# Mutating a minibinder against a prolyl 4-hydroxylase domain protein

The target is a gammaproteobacterial protein containing a prolyl 4-hydroxylase alpha subunit Fe(2+) 2OG dioxygenase domain.

Target sequence: MPANVKTRILFRSKHLNLYLVRYPEGHKVGPHLDMISEGRLYKLNCVLVKPKAGGEFSCEKNIFNLFGRVYLFRPDLYQHRVSKIERGSRWLLSFSLNTPGAGEPA

Starting 86-residue minibinder: LKDELRDNAKFPSDVKIALRKALKLLRGIKNGKAKEALRELSEEPISEEAEIDLDEFARKTKEEFKDTKDLDKFIATLEQILAALN

Folding the sequences together gives this model.
Amino acid sequence: MPANVKTRILFRSKHLNLYLVRYPEGHKVGPHLDMISEGRLYKLNCVLVKPKAGGEFSCEKNIFNLFGRVYLFRPDLYQHRVSKIERGSRWLLSFSLNTPGAGEPA
Amino acid sequence: LKDELRDNAKFPSDVKIALRKALKLLRGIKNGKAKEALRELSEEPISEEAEIDLDEFARKTKEEFKDTKDLDKFIATLEQILAALN
């Protein structure tokens, strides 16, 4: 049986989460959108440990990406995927921010 | 994104908190204190930490960054984002 994805919560609030995630060998994420009910979703994904083979992130459009490890994107607008991890594990530090539309002040 | 953060005072505060936590973790990795940093930053009980092996985390991150400047680039990137929110 493949090992499970493991997640540690480093910060959680109403609109913003910071997680540390370990993806095991054999894991993949097919092309998808992250669905939300309202507002906009932004993710800043920081790859701390790259697998030795596979586990490549791709997204139709990134706001930016840096040195193959830091990706800022709209997962609610653009399809994204991670290829199968063929060897090793993938460790990710992930921020997610759900902003409301233009509207009520804080 | 920048306009949304500027127009809502609650979001800059939460984003700053999360960025500072991420920086503490990255600096912990750099300084050989990865396990202590992760333990201090985790919001869940010790049983949740047992699901992520702290020794594996420390070993994998140390090996990952020992022959590269990518960790320094991570820290610099997050510091720049944090500075832009002030």

Every structure and effect on binding here comes from computation, with nothing measured experimentally.

The binder's helices lie across the target's largely hydrophobic strands. Helix 1 meets target R40 and Y42, helix 2 covers F11, L16 and F95, helix 4 rests on L20 and W91, and helix 5 reaches L48, F67 and R69. Binder E43, in a loop, pairs its backbone with that of target I9. Each round mutates the parent sequence, the best design so far.

## Round 1: T to V at position 77

With V77, computed binding is essentially unchanged, and the parent sequence stays. Threonine and the similarly sized valine both touch target L66 from helix 5, so the hydroxyl appears dispensable.

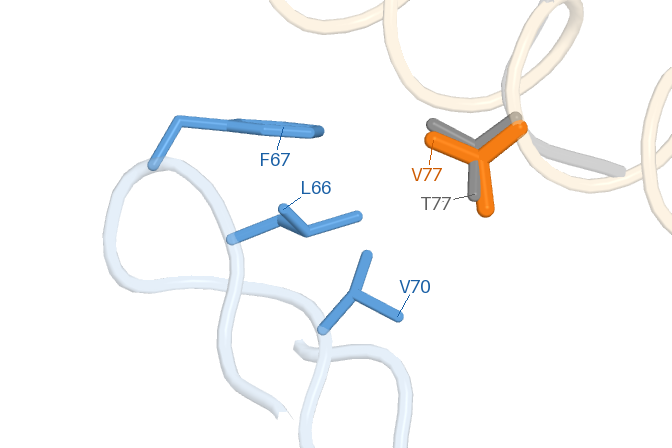
T to V at position 77, with the old side chain gray, the new one orange and target L66, F67 and V70 blue. Throughout, dashed lines are the polar contacts of just the one model drawn; some don't hold up in repeat predictions, and the text doesn't count them.

## Round 2: E to Y at position 51

The Y51 variant ranks far worse and is dropped. Binder E51, in helix 4, only grazes target K6 and R8, yet the variant cannot be placed reliably. Added bulk or lost charge may matter, but the contacts do not settle it.

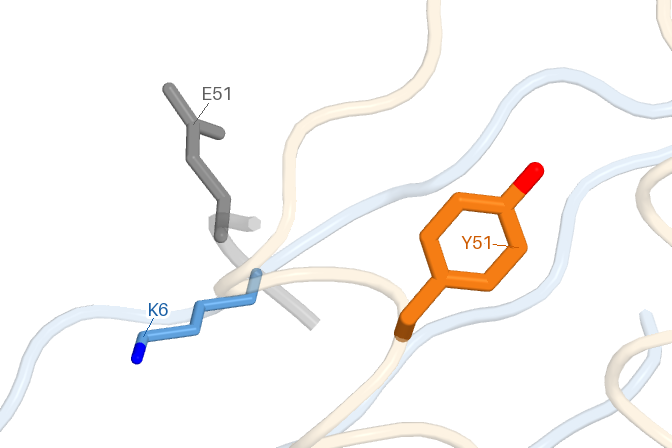
E to Y at position 51, overlaid on the earlier pose beside target K6.

## Round 3: E to F at position 4, D to F at 53, F to L at 65

Together, F4, F53 and L65 make a better predicted binder, which becomes the parent sequence. In helix 1, F4 packs against target Y42 and L72, giving up a salt bridge to target R40 that binder D7 takes over. In helix 4, D53 has no stable partner, whereas F53 reaches target K6, R8, L20 and W91. Binder L65 keeps target L48 but loses R69. Extra nonpolar burial plausibly helps, though no single mutation can be credited.

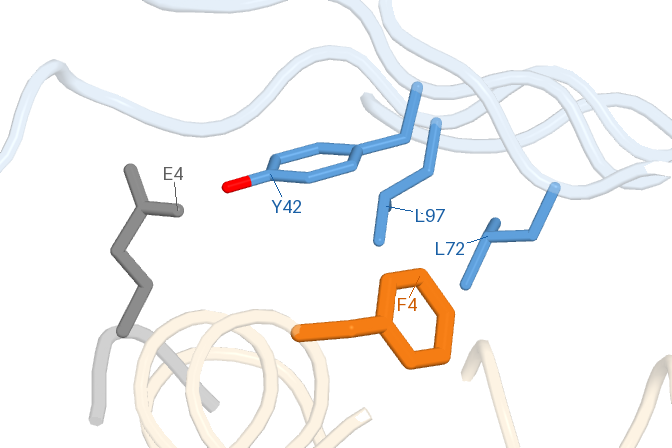
E to F at position 4 near target Y42, L72 and L97, with the old binder overlaid on the new pose.

## Round 4: D to E at position 3, V to A at 15, F to M at 74

The combination of E3, A15 and M74 ranks about level and is not kept. In helix 1, E3 gains a salt bridge to target R40. Meanwhile, A15 withdraws from target L16, and M74 loses target C46, V47 and F67. Gains and losses may cancel.

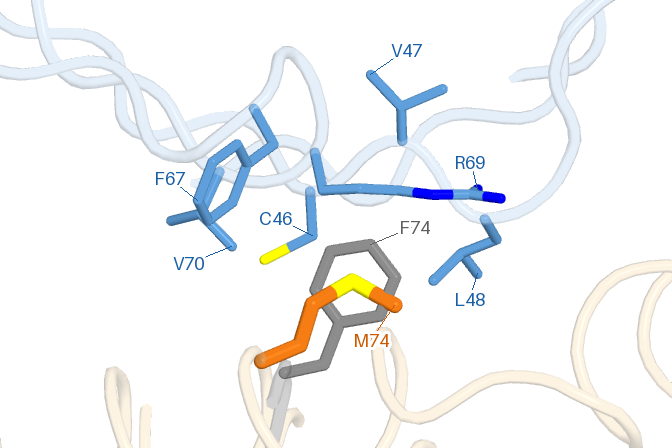
F to M at position 74 among target C46, V47, L48, F67, R69 and V70.

## Round 5: L to Q at position 25, E to R at 44, I to G at 46

Predicted binding is far weaker with Q25, R44 and G46, which are discarded. No dependable pose emerges. In the parent sequence, L25 in helix 2 and loop residue I46 hardly reach the target, while E44 forms a salt bridge with target R8. Charge reversal is a suspect, although the other mutations could disturb the binder's fold.

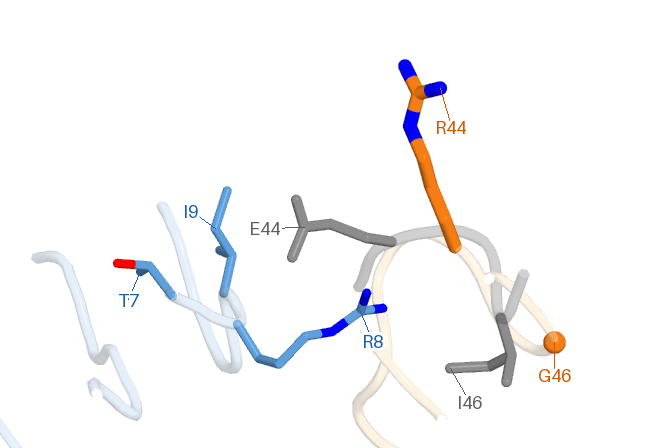
E to R at position 44 and I to G at 46, overlaid on the earlier pose beside target T7, R8 and I9.

## Round 6: E to I at position 43

The I43 variant is far inferior by the score and is set aside. This loop residue keeps its backbone pairing with target I9, but loses packing against L10 and F11 and a hydrogen bond to the R12 backbone. Isoleucine's side chain cannot make that bond, which may contribute.

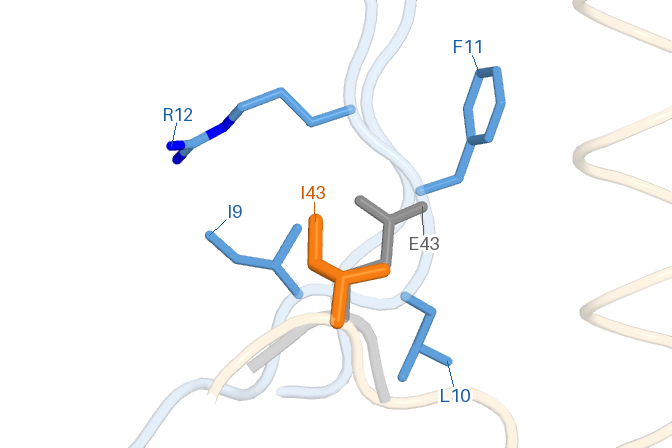
E to I at position 43 beside target I9, L10, F11 and R12.

## Round 7: D to S at position 7, N to F at 8, A to W at 18

Computed binding goes down sharply with S7, F8 and W18, so the parent sequence stands. The variant's placement is uncertain. Serine removes the charge that pairs with target R40, while large rings replace N8 beside target L97 and A18 against target F95. Crowding is plausible, but the causes cannot be separated.

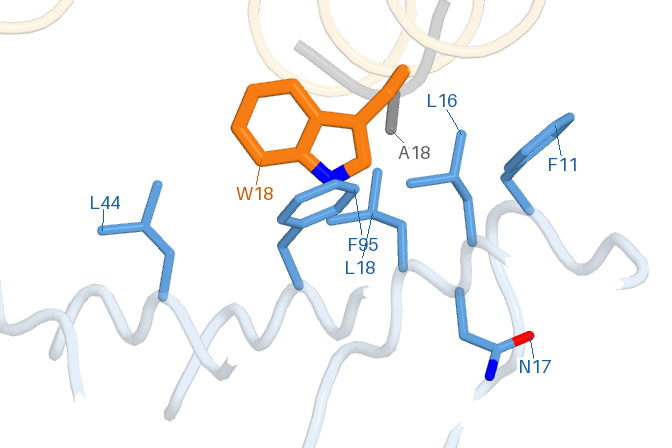
A to W at position 18 near target F11, L16, L18 and F95.

## Round 8: V to A at position 15

Alone, A15 gives a poorer predicted binder and is not retained. Valine in helix 2 rests against target L16, which alanine scarcely reaches, suggesting that this parent sequence benefits from the hydrophobic contact.

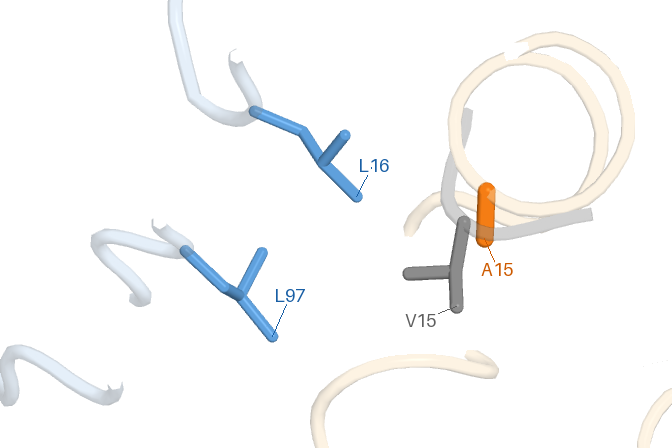
V to A at position 15 near target L16 and L97.

## Round 9: N to L at position 8

Predicted binding is stronger with L8, which joins the parent sequence. From helix 1, asparagine touches target L97, while leucine reaches both F95 and L97. A nonpolar side chain probably suits this greasy patch better than an amide does. Binder F11 also gains contact with target L97, and binder D14 with target L16.

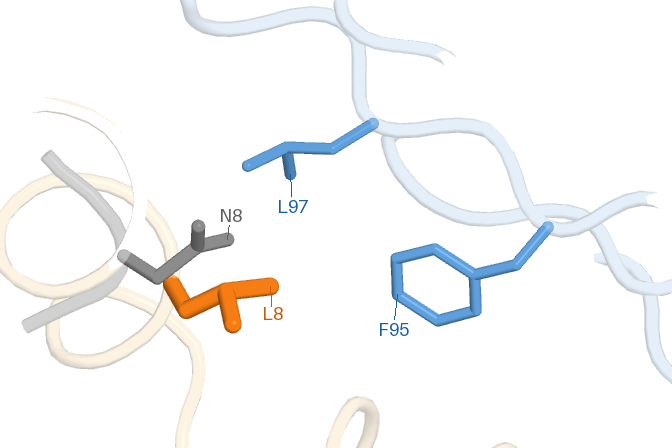
N to L at position 8 beside target F95 and L97.

## Round 10: V to A at position 15

This time A15 leaves computed binding about the same, and the parent sequence keeps valine. Alanine again largely loses target L16. Packing around binder L8 may compensate, though round 4 also tolerates alanine without that leucine, so its cost seems to depend on context.

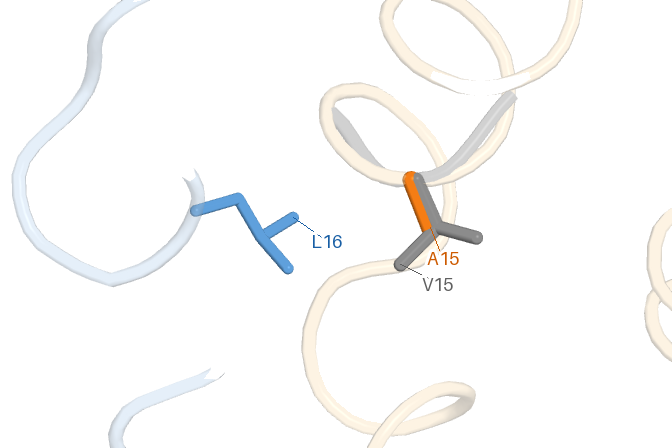
V to A at position 15 beside target L16.

## Round 11: F to R at position 74

The R74 variant ranks worse and is dropped. In helix 5, arginine gains a hydrogen bond to the backbone of target V47 but loses phenylalanine's packing against L48 and F67. It also brings positive charge near target R69, likely a poor match in an otherwise hydrophobic site.

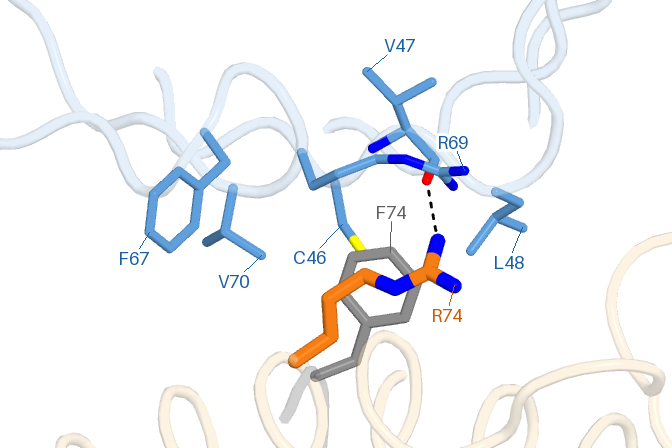
F to R at position 74 among target V47, L48, F67 and R69.

## Round 12: D to Q at position 14, S to E at 42, T to R at 77

With Q14, E42 and R77, predicted binding is weaker, and none is kept. In helix 2, Q14 preserves the hydrogen bond to target S13, and loop residue E42 replaces a hydrogen bond to target R8 with a salt bridge. However, R77 leaves target L66, and binder E43 loses its backbone pairing with target I9. These losses may outweigh the new charge pair.

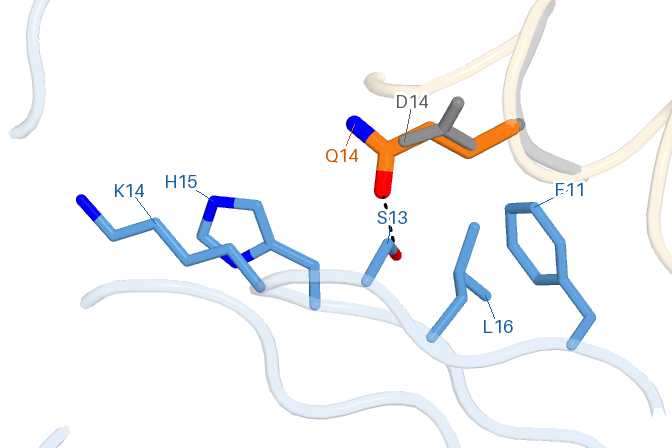
D to Q at position 14 near target F11, S13 and L16.

## Round 13: E to D at position 49

The D49 variant is comparable by the score, leaving the parent sequence in place. The shorter side chain in helix 4 loses the salt bridge to target K6, which therefore seems to contribute little.

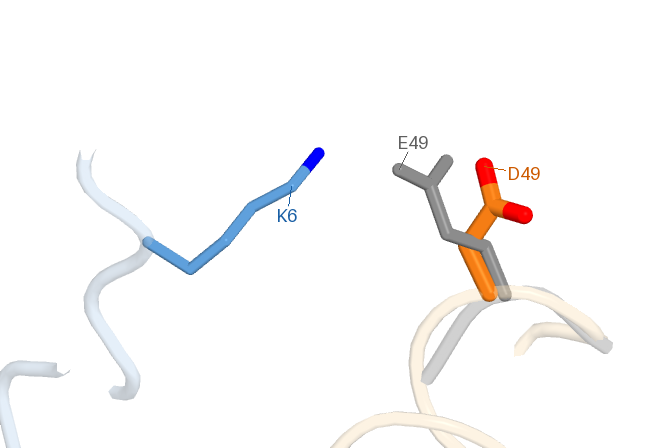
E to D at position 49 near target K6.

## Round 14: E to I at position 43

Now I43 ranks about the same, and glutamate stays. As in round 6, isoleucine keeps target I9 and loses L10 and F11. Here, however, the parent sequence already lacks the hydrogen bond to target R12, so there may be less to lose.

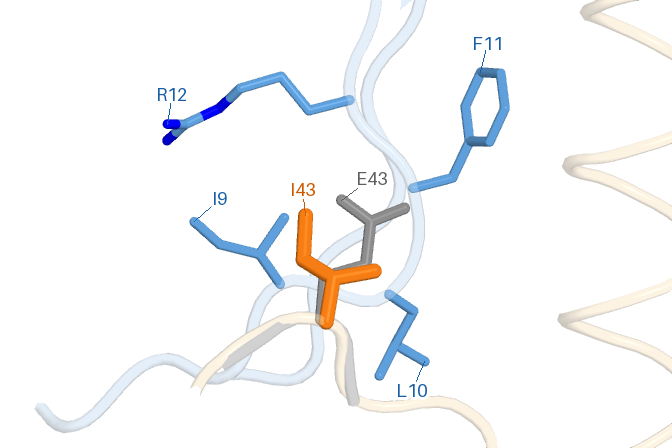
E to I at position 43 alongside target I9, L10, F11 and R12.

## Round 15: F to D at position 4, L to V at 26, E to Y at 44

Combining D4, V26 and Y44 makes a far poorer predicted binder, which is discarded. No trustworthy pose is available to explain why. The mutations remove the ring against target Y42 and L72, shorten a helix 2 residue touching target L93, and erase the charge facing target R8. Any of these could contribute.

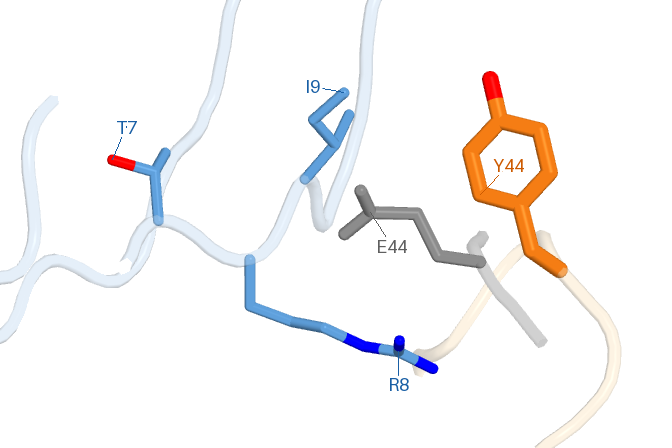
E to Y at position 44 near target T7, R8 and I9.

## Round 16: F to D at position 11, S to F at 42, E to D at 44

Computed binding goes down with loop residues D11, F42 and D44, and the parent sequence remains. Binder F11 lies against target H15, L97 and P100, whereas D11 merely brushes H15. Binder F42 trades a hydrogen bond to target R8 for packing, D44 loses its hold on target R8 and I9, and the backbone pairing of binder E43 disappears. The cost may be shared between both loops.

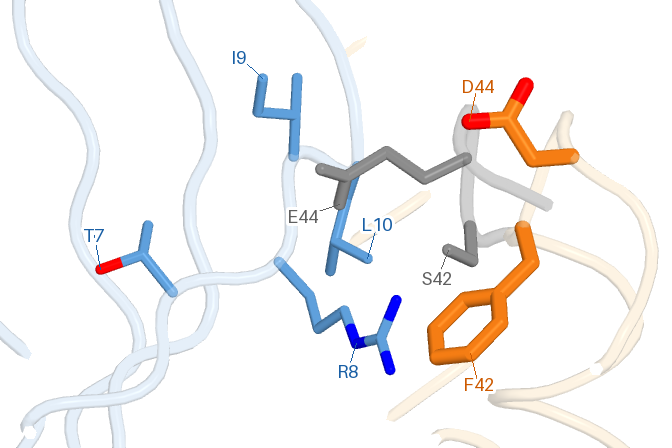
E to D at position 44 and S to F at 42 near target T7, R8, I9 and L10.

## The final design and what the target wants

The best design overall comes from round 9: LKDFLRDLAKFPSDVKIALRKALKLLRGIKNGKAKEALRELSEEPISEEAEIFLDEFARKTKEELKDTKDLDKFIATLEQILAALN

It carries E to F at position 4, N to L at 8, D to F at 53 and F to L at 65. It ranks far better than the start, and its interface is predicted with confidence.

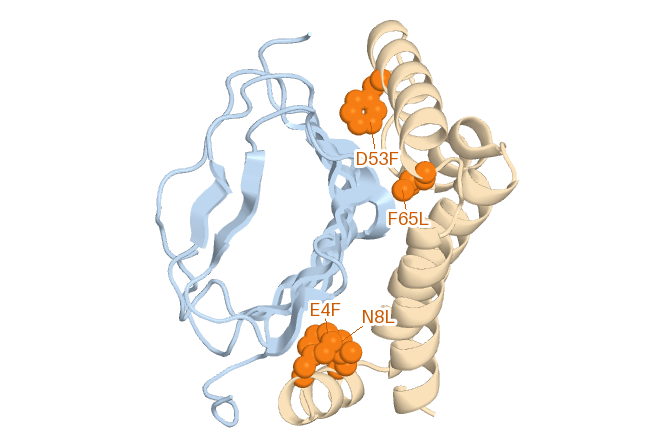
The final complex, with the target pale blue, the binder pale orange and side chains that differ from the start as orange spheres.

The predictions favor hydrophobic coverage of the target's strands. The clearest cases are binder L8 against target F95 and L97, and binder F74 against target L48 and F67. Aromatic rings at binder positions 4, 11 and 53 also look useful, though that evidence comes from combined mutations.

Along target R8 and I9, the predictions favor a loop that keeps the backbone pairing at binder position 43 and, probably, glutamate at 44. Acidic binder residues D7, E56, E64 and D70 complement target arginines, although none is tested alone. The side chains of binder V15 and E43 matter in some backgrounds, while positions 49 and 77 accept conservative swaps.

The predictions disfavor arginine at binder position 74 and tyrosine at 51. Less certainly, they argue against reversing the charge at 44, placing a large ring at 18, or replacing interface aromatics with acidic residues.